Biochemist: The target is a DUF7320 domain-containing protein from Tegunavirus, possibly just one domain of it: MITNKTFTEAEFESKVKEFAQEFVNRLTPENPGVQASLIKQGPNTMVLITRLANGTSETCIFTLAPDGLVETIMEY

The starting binder is a nanobody: QVQLQESGGGLVQAGGSLRLSCAASGSISGFYFLTWYRQAPGKQREWVATMIFRGRIYYASSVEGRFTLSRDNAKNTVYLQMNSLKPEDTAVYYCNLYVQFDDYWGQGTQVTVSS

A model of the two together, with the target as the first chain:
Amino acid sequence: MITNKTFTEAEFESKVKEFAQEFVNRLTPENPGVQASLIKQGPNTMVLITRLANGTSETCIFTLAPDGLVETIMEY
Amino acid sequence: QVQLQESGGGLVQAGGSLRLSCAASGSISGFYFLTWYRQAPGKQREWVATMIFRGRIYYASSVEGRFTLSRDNAKNTVYLQMNSLKPEDTAVYYCNLYVQFDDYWGQGTQVTVSS
């Protein structure tokens, strides 16, 4: 891991929301129509679903561990 | 605090190749975005390529087919292979890592492509 930052449940939710917006912001110039949707599956799990205009879609699961570390899993 | 160091820039003739490296002071396996940007004198910074999470890669249309982004997790290093270089690729190239919701930047490496 590059950093060992820890987060509360409220910080985690706020930061994942920021990430979803950052994903859209970074991809839009070359990928107009890119979208990101967040689904909250409890206080420690958020699912990000991304979609490009060409139909490409990805799912990323953010999980807040008991020690406050954030883990990510990408599903294709 | 993560530190990034770019290297591999230099002077090359048009049609040539260079490989840029971005070495991180820690593991890069947990990044969210790994991006190369470039900035020519007097111009705004231009996005070049991004690797997202474990390996989906997007390229700017101006470099697609000529540039290839890759990584070596064991060396905590990211590469930008630049082939078929053109004078308009001349710029300072910057590595950016977005990890654990923060951005980290290198200092840049100069690429100069002569005709």

Where does it sit?

Structural biologist: Across helices, strands and the target's N-terminal loop. The site includes hydrophobic Phe19, Phe23 and Phe62, alongside charged Lys5, Glu22, Arg26 and Glu58. Numbering runs sequentially along each chain, without an antibody scheme. All structures and binding outcomes here are computed, not measured.

Biochemist: Claim: the binder's Phe53Val/Asp103Asn variant and the starting design bind about equally. True or false?

Structural biologist: False; it is predicted to bind far better and becomes the template. In CDR2, Phe53 lies against target Phe19, Cys60, Thr72 and Met74, whereas the smaller valine meets Met1 and Met74 in a shifted pose. In CDR3, Asp103's salt bridge with target Arg26 gives way to hydrogen bonds with both Glu22 and Arg26. A neutral amide may suit that oppositely charged pair, but neither substitution can be credited separately.

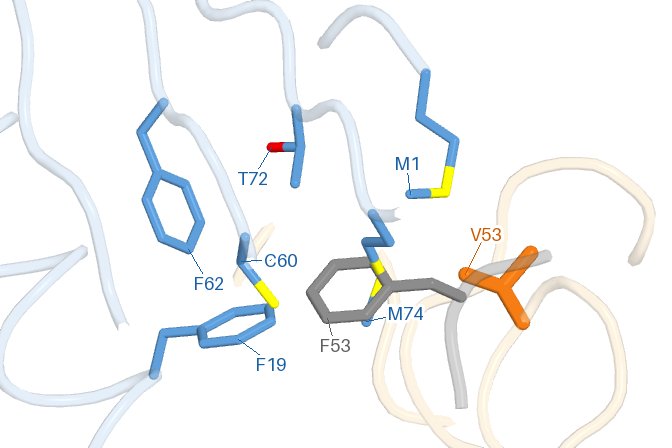
Phe53Val near target Met1, Phe19 and Met74, with the old side chain gray, the new one orange and target residues blue. These views use one predicted model apiece and draw its polar contacts as dashes; some don't hold up in repeat predictions, and the text doesn't count them.

Biochemist: If we swap in Thr50Asp/Asn103Ser, does the binder hold on any differently?

Structural biologist: Yes, its predicted hold is far weaker. Thr50 rests against target Arg26, while aspartate only grazes Phe23 and Arg26. Serine at 103 keeps no steady contact, perhaps being too short to bridge the charged pair, and the pose shifts.

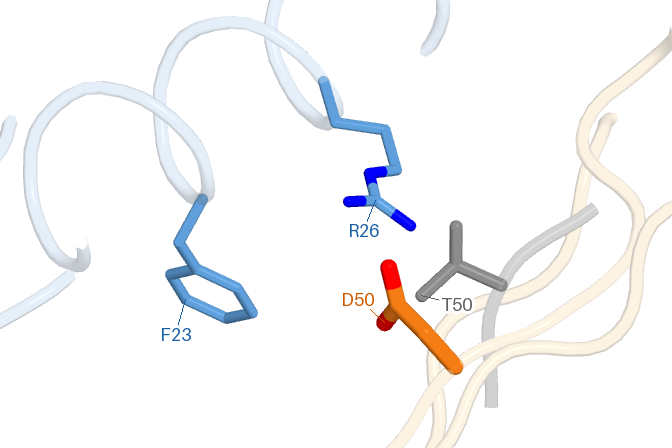
Thr50Asp beside target Phe23 and Arg26.

Biochemist: Does it bind better with Arg56Leu/Tyr58Asp?

Structural biologist: No, far worse in the model. Leucine touches target Leu52 but cannot keep Arg56's salt bridge to target Glu58. Binder Tyr58 hydrogen-bonds to that same glutamate and contacts target Leu27 and Leu52; aspartate instead bonds to target Asn31. Stripping the glutamate of both partners probably hurts.

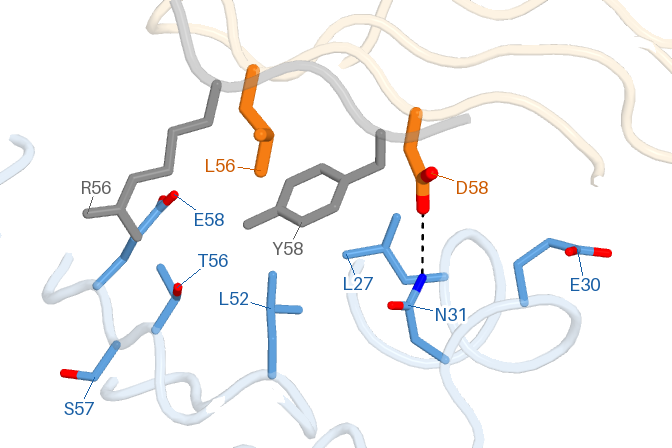
Arg56Leu/Tyr58Asp with target Leu27, Asn31, Leu52 and Glu58.

Biochemist: True or false: Asn96Pro/Asp102Asn binds about as well as the template?

Structural biologist: False; predicted binding is far worse. In the template's CDR3, Asn96 hydrogen-bonds to target Arg26 and Asp102 pairs with target Lys5. The variant has no reliable placement, so backbone strain from proline and the lost charge are only possible explanations.

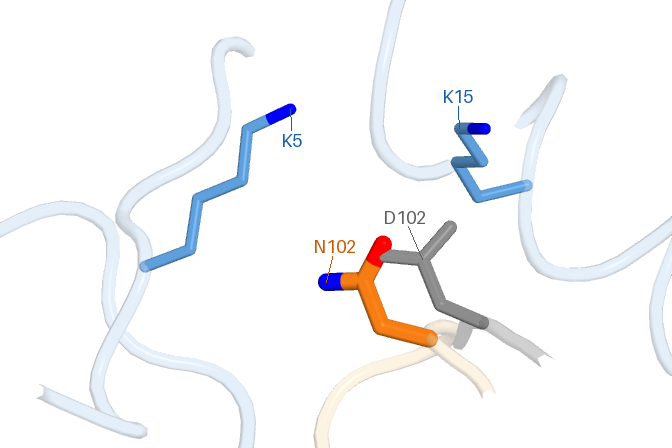
Asp102Asn with target Lys5 and Lys15.

Biochemist: Does swapping in Gln100Leu change the hold?

Structural biologist: Yes, the computed hold is far weaker. Gln100 in CDR3 hydrogen-bonds to the backbone of target Ile2 and Asn4. Leucine preserves the contact with target Thr3, but its side chain cannot make those bonds, suggesting that this stretch of backbone needs a polar partner.

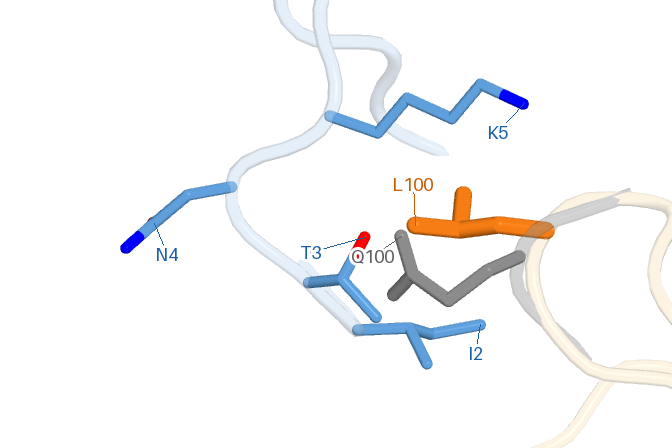
Gln100Leu beside target Ile2, Thr3, Asn4 and Lys5.

Biochemist: Is binding better with Asn103Lys?

Structural biologist: No, it is predicted to be far worse. Lysine forms a salt bridge with target Glu22 but gives up asparagine's bond to target Arg26. A positive charge beside that arginine may cost more than the new pairing returns.

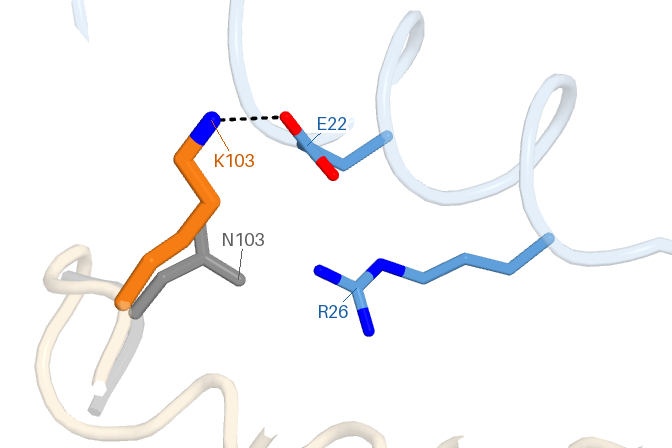
Asn103Lys with target Glu22 and Arg26.

Biochemist: Claim: Phe33Leu and the template bind about equally. True?

Structural biologist: False; modelled binding is far worse. Phe33 in CDR1 nestles among target Phe19, Glu22, Phe23 and Arg26. Leucine retains all but Glu22, yet the pose shifts, and binder Tyr32 and Val53 lose target Met1. The broad aromatic ring seems to fill this spot better than a branched chain.

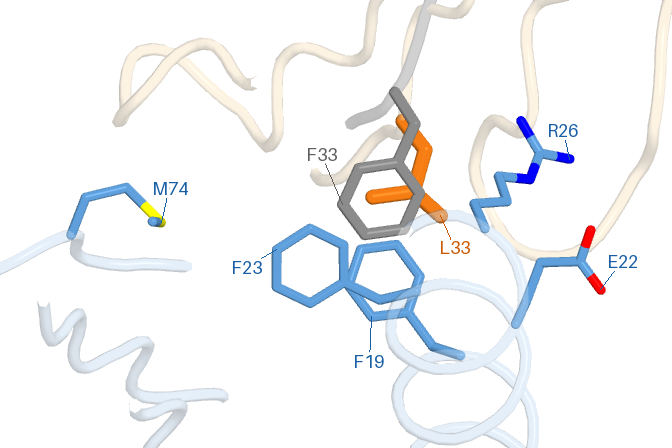
Phe33Leu among target Phe19, Glu22, Phe23 and Arg26.

Biochemist: With Tyr58Ser/Phe101Glu, does the binder hold on differently?

Structural biologist: Yes, it is expected to hold far less well. Phe101 in CDR3 occupies a largely hydrophobic patch including target Phe7, Val16, Phe19, Phe62 and Val70, where burying a carboxylate would probably be costly. Serine also lacks Tyr58's reach toward target Leu27 and Glu58. No dependable pose emerges to show the new contacts.

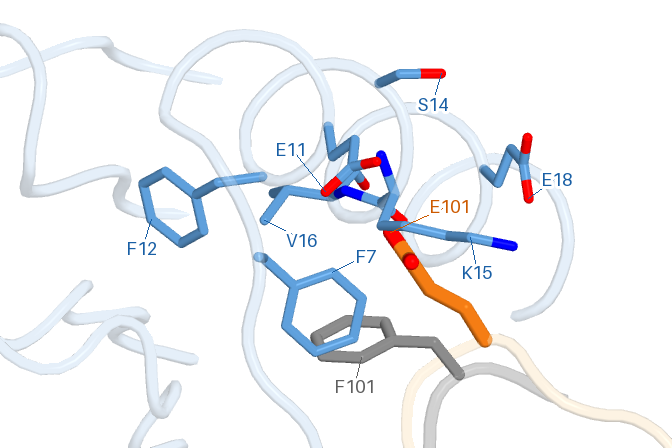
Phe101Glu laid onto the earlier design's pose, near target Phe7, Lys15 and Val16.

Biochemist: Does Tyr32Trp/Phe33Asn bind better?

Structural biologist: No, the prediction is far worse. Binder Tyr32 contacts target Met1, Phe19, Thr72 and Met74, but tryptophan finds no lasting partner in the shifted pose. Asparagine at 33 merely brushes target Phe19 and Arg26. Both positions lose their packing, so either could be responsible.

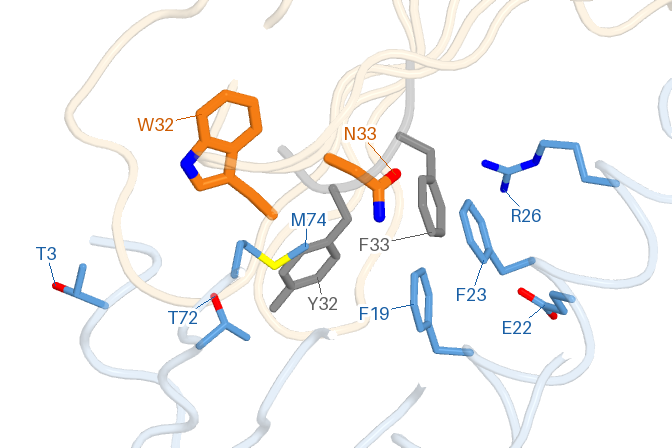
Tyr32Trp/Phe33Asn with target Phe19, Arg26, Thr72 and Met74.

Biochemist: True or false: Gly30Ser/Phe31Ile binds about like the template?

Structural biologist: False; it is predicted to bind better, and both substitutions join the template. Gly30 in CDR1 hardly reaches target Met1, whereas serine hydrogen-bonds to the backbone of target Ile2 and Thr3. Binder Ser29 also gains a bond to that Ile2 backbone, while Gln100 loses its own. Position 31 only skims target Met1 either way, so serine looks the likelier contributor, though no variant isolates it.

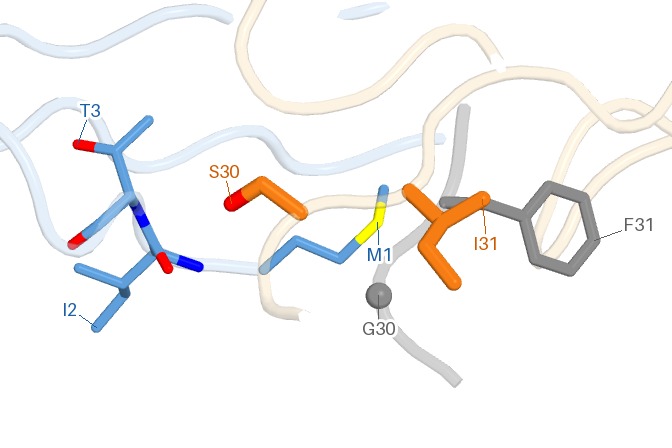
Gly30Ser/Phe31Ile beside target Met1, Ile2 and Thr3.

Biochemist: If we swap in Gly55Ser, is the hold any different?

Structural biologist: Yes, it holds on better in the model, and this becomes the template. Gly55 in CDR2 scarcely meets target Glu58 and Tyr76; serine hydrogen-bonds to the glutamate and lies against the tyrosine. Its hydroxyl plausibly adds a partner for the carboxylate with little bulk. Nearby, binder Tyr58 trades packing against target Leu52 for Glu58.

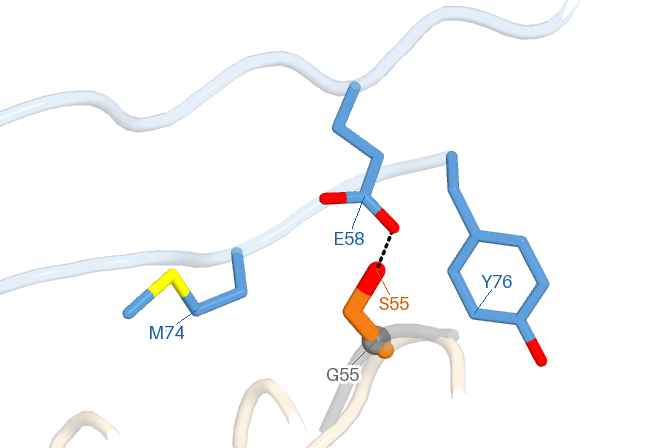
Gly55Ser with target Glu58, Met74 and Tyr76.

Biochemist: Does it bind better with Ser29Arg/Thr35Ile?

Structural biologist: No, computed binding is far worse. In CDR1, Ser29 hydrogen-bonds to the backbone of target Ile2, and Thr35 to target Arg26. Both substitutions remove a hydroxyl and add bulk, which may matter, but the variant's position is too uncertain to say.

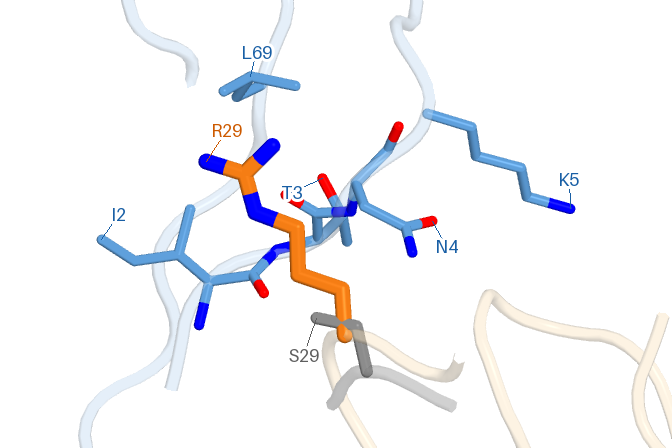
Ser29Arg laid onto the earlier design's pose, near target Ile2, Thr3 and Asn4.

Biochemist: Claim: Thr35Tyr/Arg56Thr and the template bind about equally. True or false?

Structural biologist: False; it is predicted to bind far worse. Tyrosine may be too large for Thr35's place beside target Arg26, and threonine cannot reproduce Arg56's salt bridge with target Glu58. Without a trustworthy pose, the cause stays open.

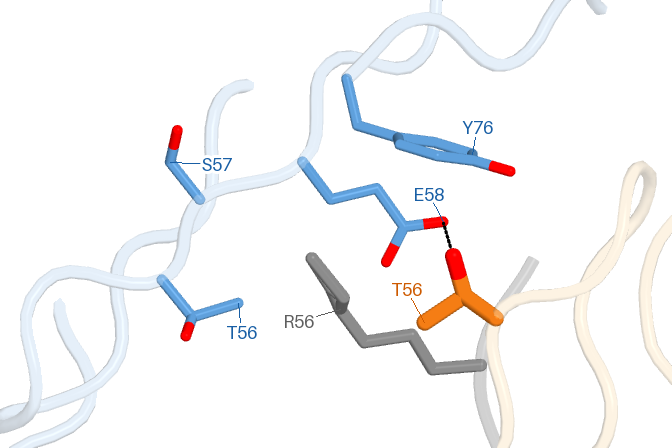
Arg56Thr with target Thr56, Glu58 and Tyr76.

Biochemist: Does Thr35Asn alone alter the hold?

Structural biologist: Yes, the predicted hold is far weaker, with no settled pose. Asparagine can hydrogen-bond too, so polarity appears insufficient. Threonine's compact shape may be what places its hydroxyl against target Arg26.

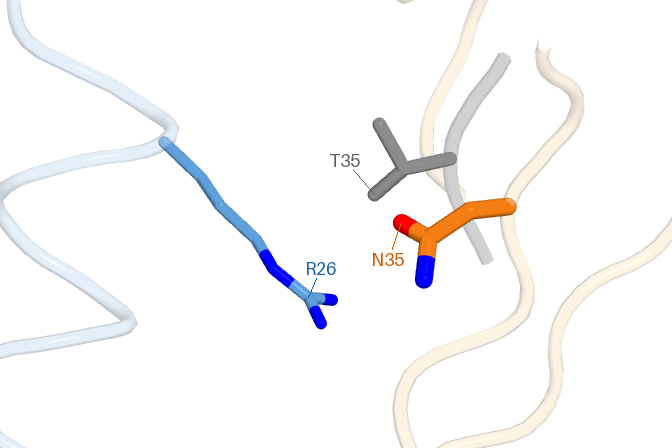
Thr35Asn beside target Arg26.

Biochemist: Is binding better with Thr35Pro?

Structural biologist: No, far worse by prediction. Proline removes the hydroxyl facing target Arg26 and a backbone hydrogen-bond donor, so it might also disturb the nanobody's fold. There is no reliable pose to check this against.

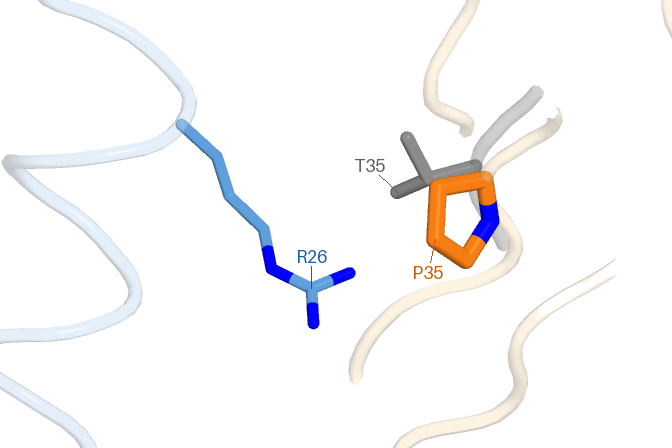
Thr35Pro beside target Arg26.

Biochemist: True or false: Ser55Thr/Tyr58Phe binds about as well as the template?

Structural biologist: False; modelled binding is far worse. Threonine touches target Glu58, Met74 and Tyr76, and phenylalanine touches target Leu27 and Leu52, but the hydrogen bonds from binder Ser55 and Tyr58 to the glutamate both vanish. Similar shapes apparently cannot replace well-placed hydroxyls.

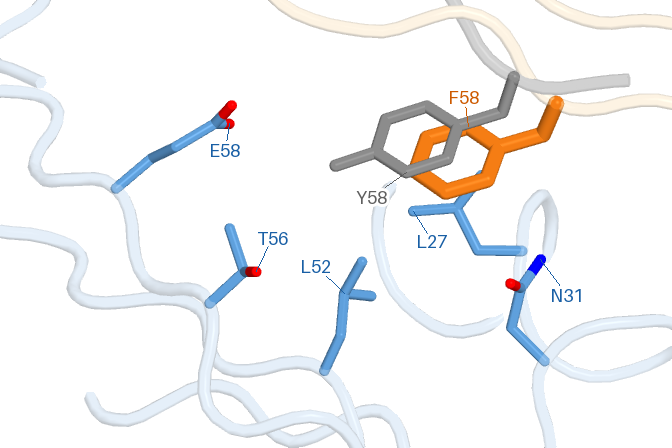
Tyr58Phe with target Leu27, Leu52 and Glu58.

Biochemist: If we swap in Ser30Tyr/Tyr59Gln, does it hold on differently?

Structural biologist: Yes, its expected hold is weaker. Tyrosine at 30 lies along target Ile2, Thr3 and Asn4 but lacks serine's bonds to the target backbone. Binder position 59 makes only glancing contact with target Glu30 either way, so the lost bonds are the likelier cause, though the substitutions are not separated.

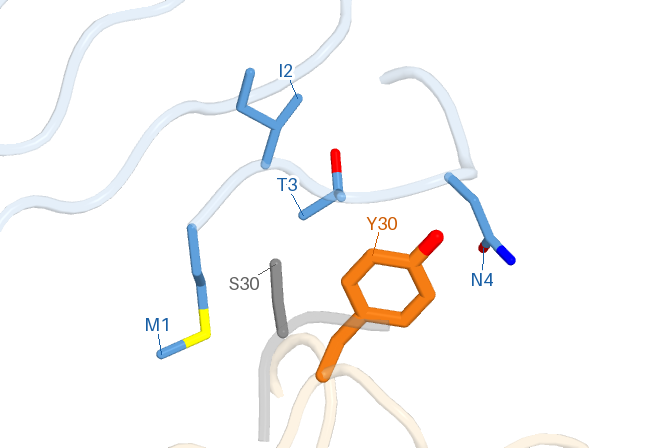
Ser30Tyr beside target Met1, Ile2, Thr3 and Asn4.

Biochemist: Which design comes out best overall?

Structural biologist: The one carrying Gly30Ser/Phe31Ile/Phe53Val/Gly55Ser/Asp103Asn. It is predicted to bind far better than the start, with a confidently modelled interface.

Its sequence is: QVQLQESGGGLVQAGGSLRLSCAASGSISSIYFLTWYRQAPGKQREWVATMIVRSRIYYASSVEGRFTLSRDNAKNTVYLQMNSLKPEDTAVYYCNLYVQFDNYWGQGTQVTVSS

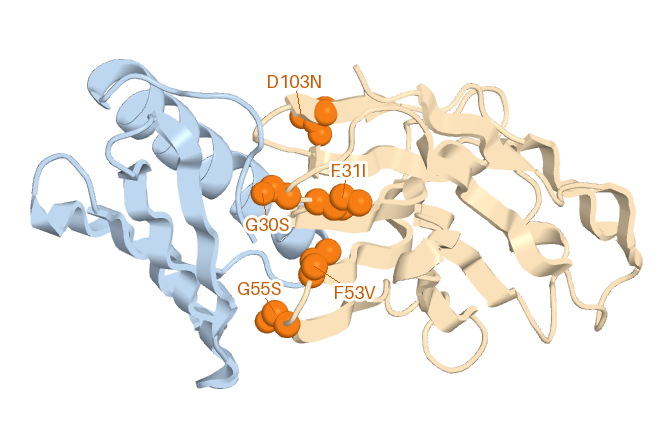
The final complex, with the target pale blue, the binder pale orange and side chains that differ from the start as orange spheres.

Biochemist: So what does this target want from a binder?

Structural biologist: The predictions favor an aromatic center ringed by closely fitted polar groups. Binder Tyr32, Phe33 and Phe101 gather around target Phe19, with the most direct evidence for Phe33. Binder Thr35, Asn96 and Asn103 hydrogen-bond to target Arg26, and the neutral amide at 103 also reaches target Glu22. Target Glu58 is best served by binder Ser55, Arg56 and Tyr58, which offer hydroxyls and a positive charge. Along the target's N-terminal backbone, the favored binder residues are polar Ser29, Ser30 and Gln100, while Asp102 pairs with target Lys5.

The predictions argue against leucine at binder positions 33 or 100, lysine at 103, and asparagine or proline at 35. Paired substitutions also caution, less directly, against a charge at 101, bulk at 29, 30 or 35, and removing the partners of target Glu58.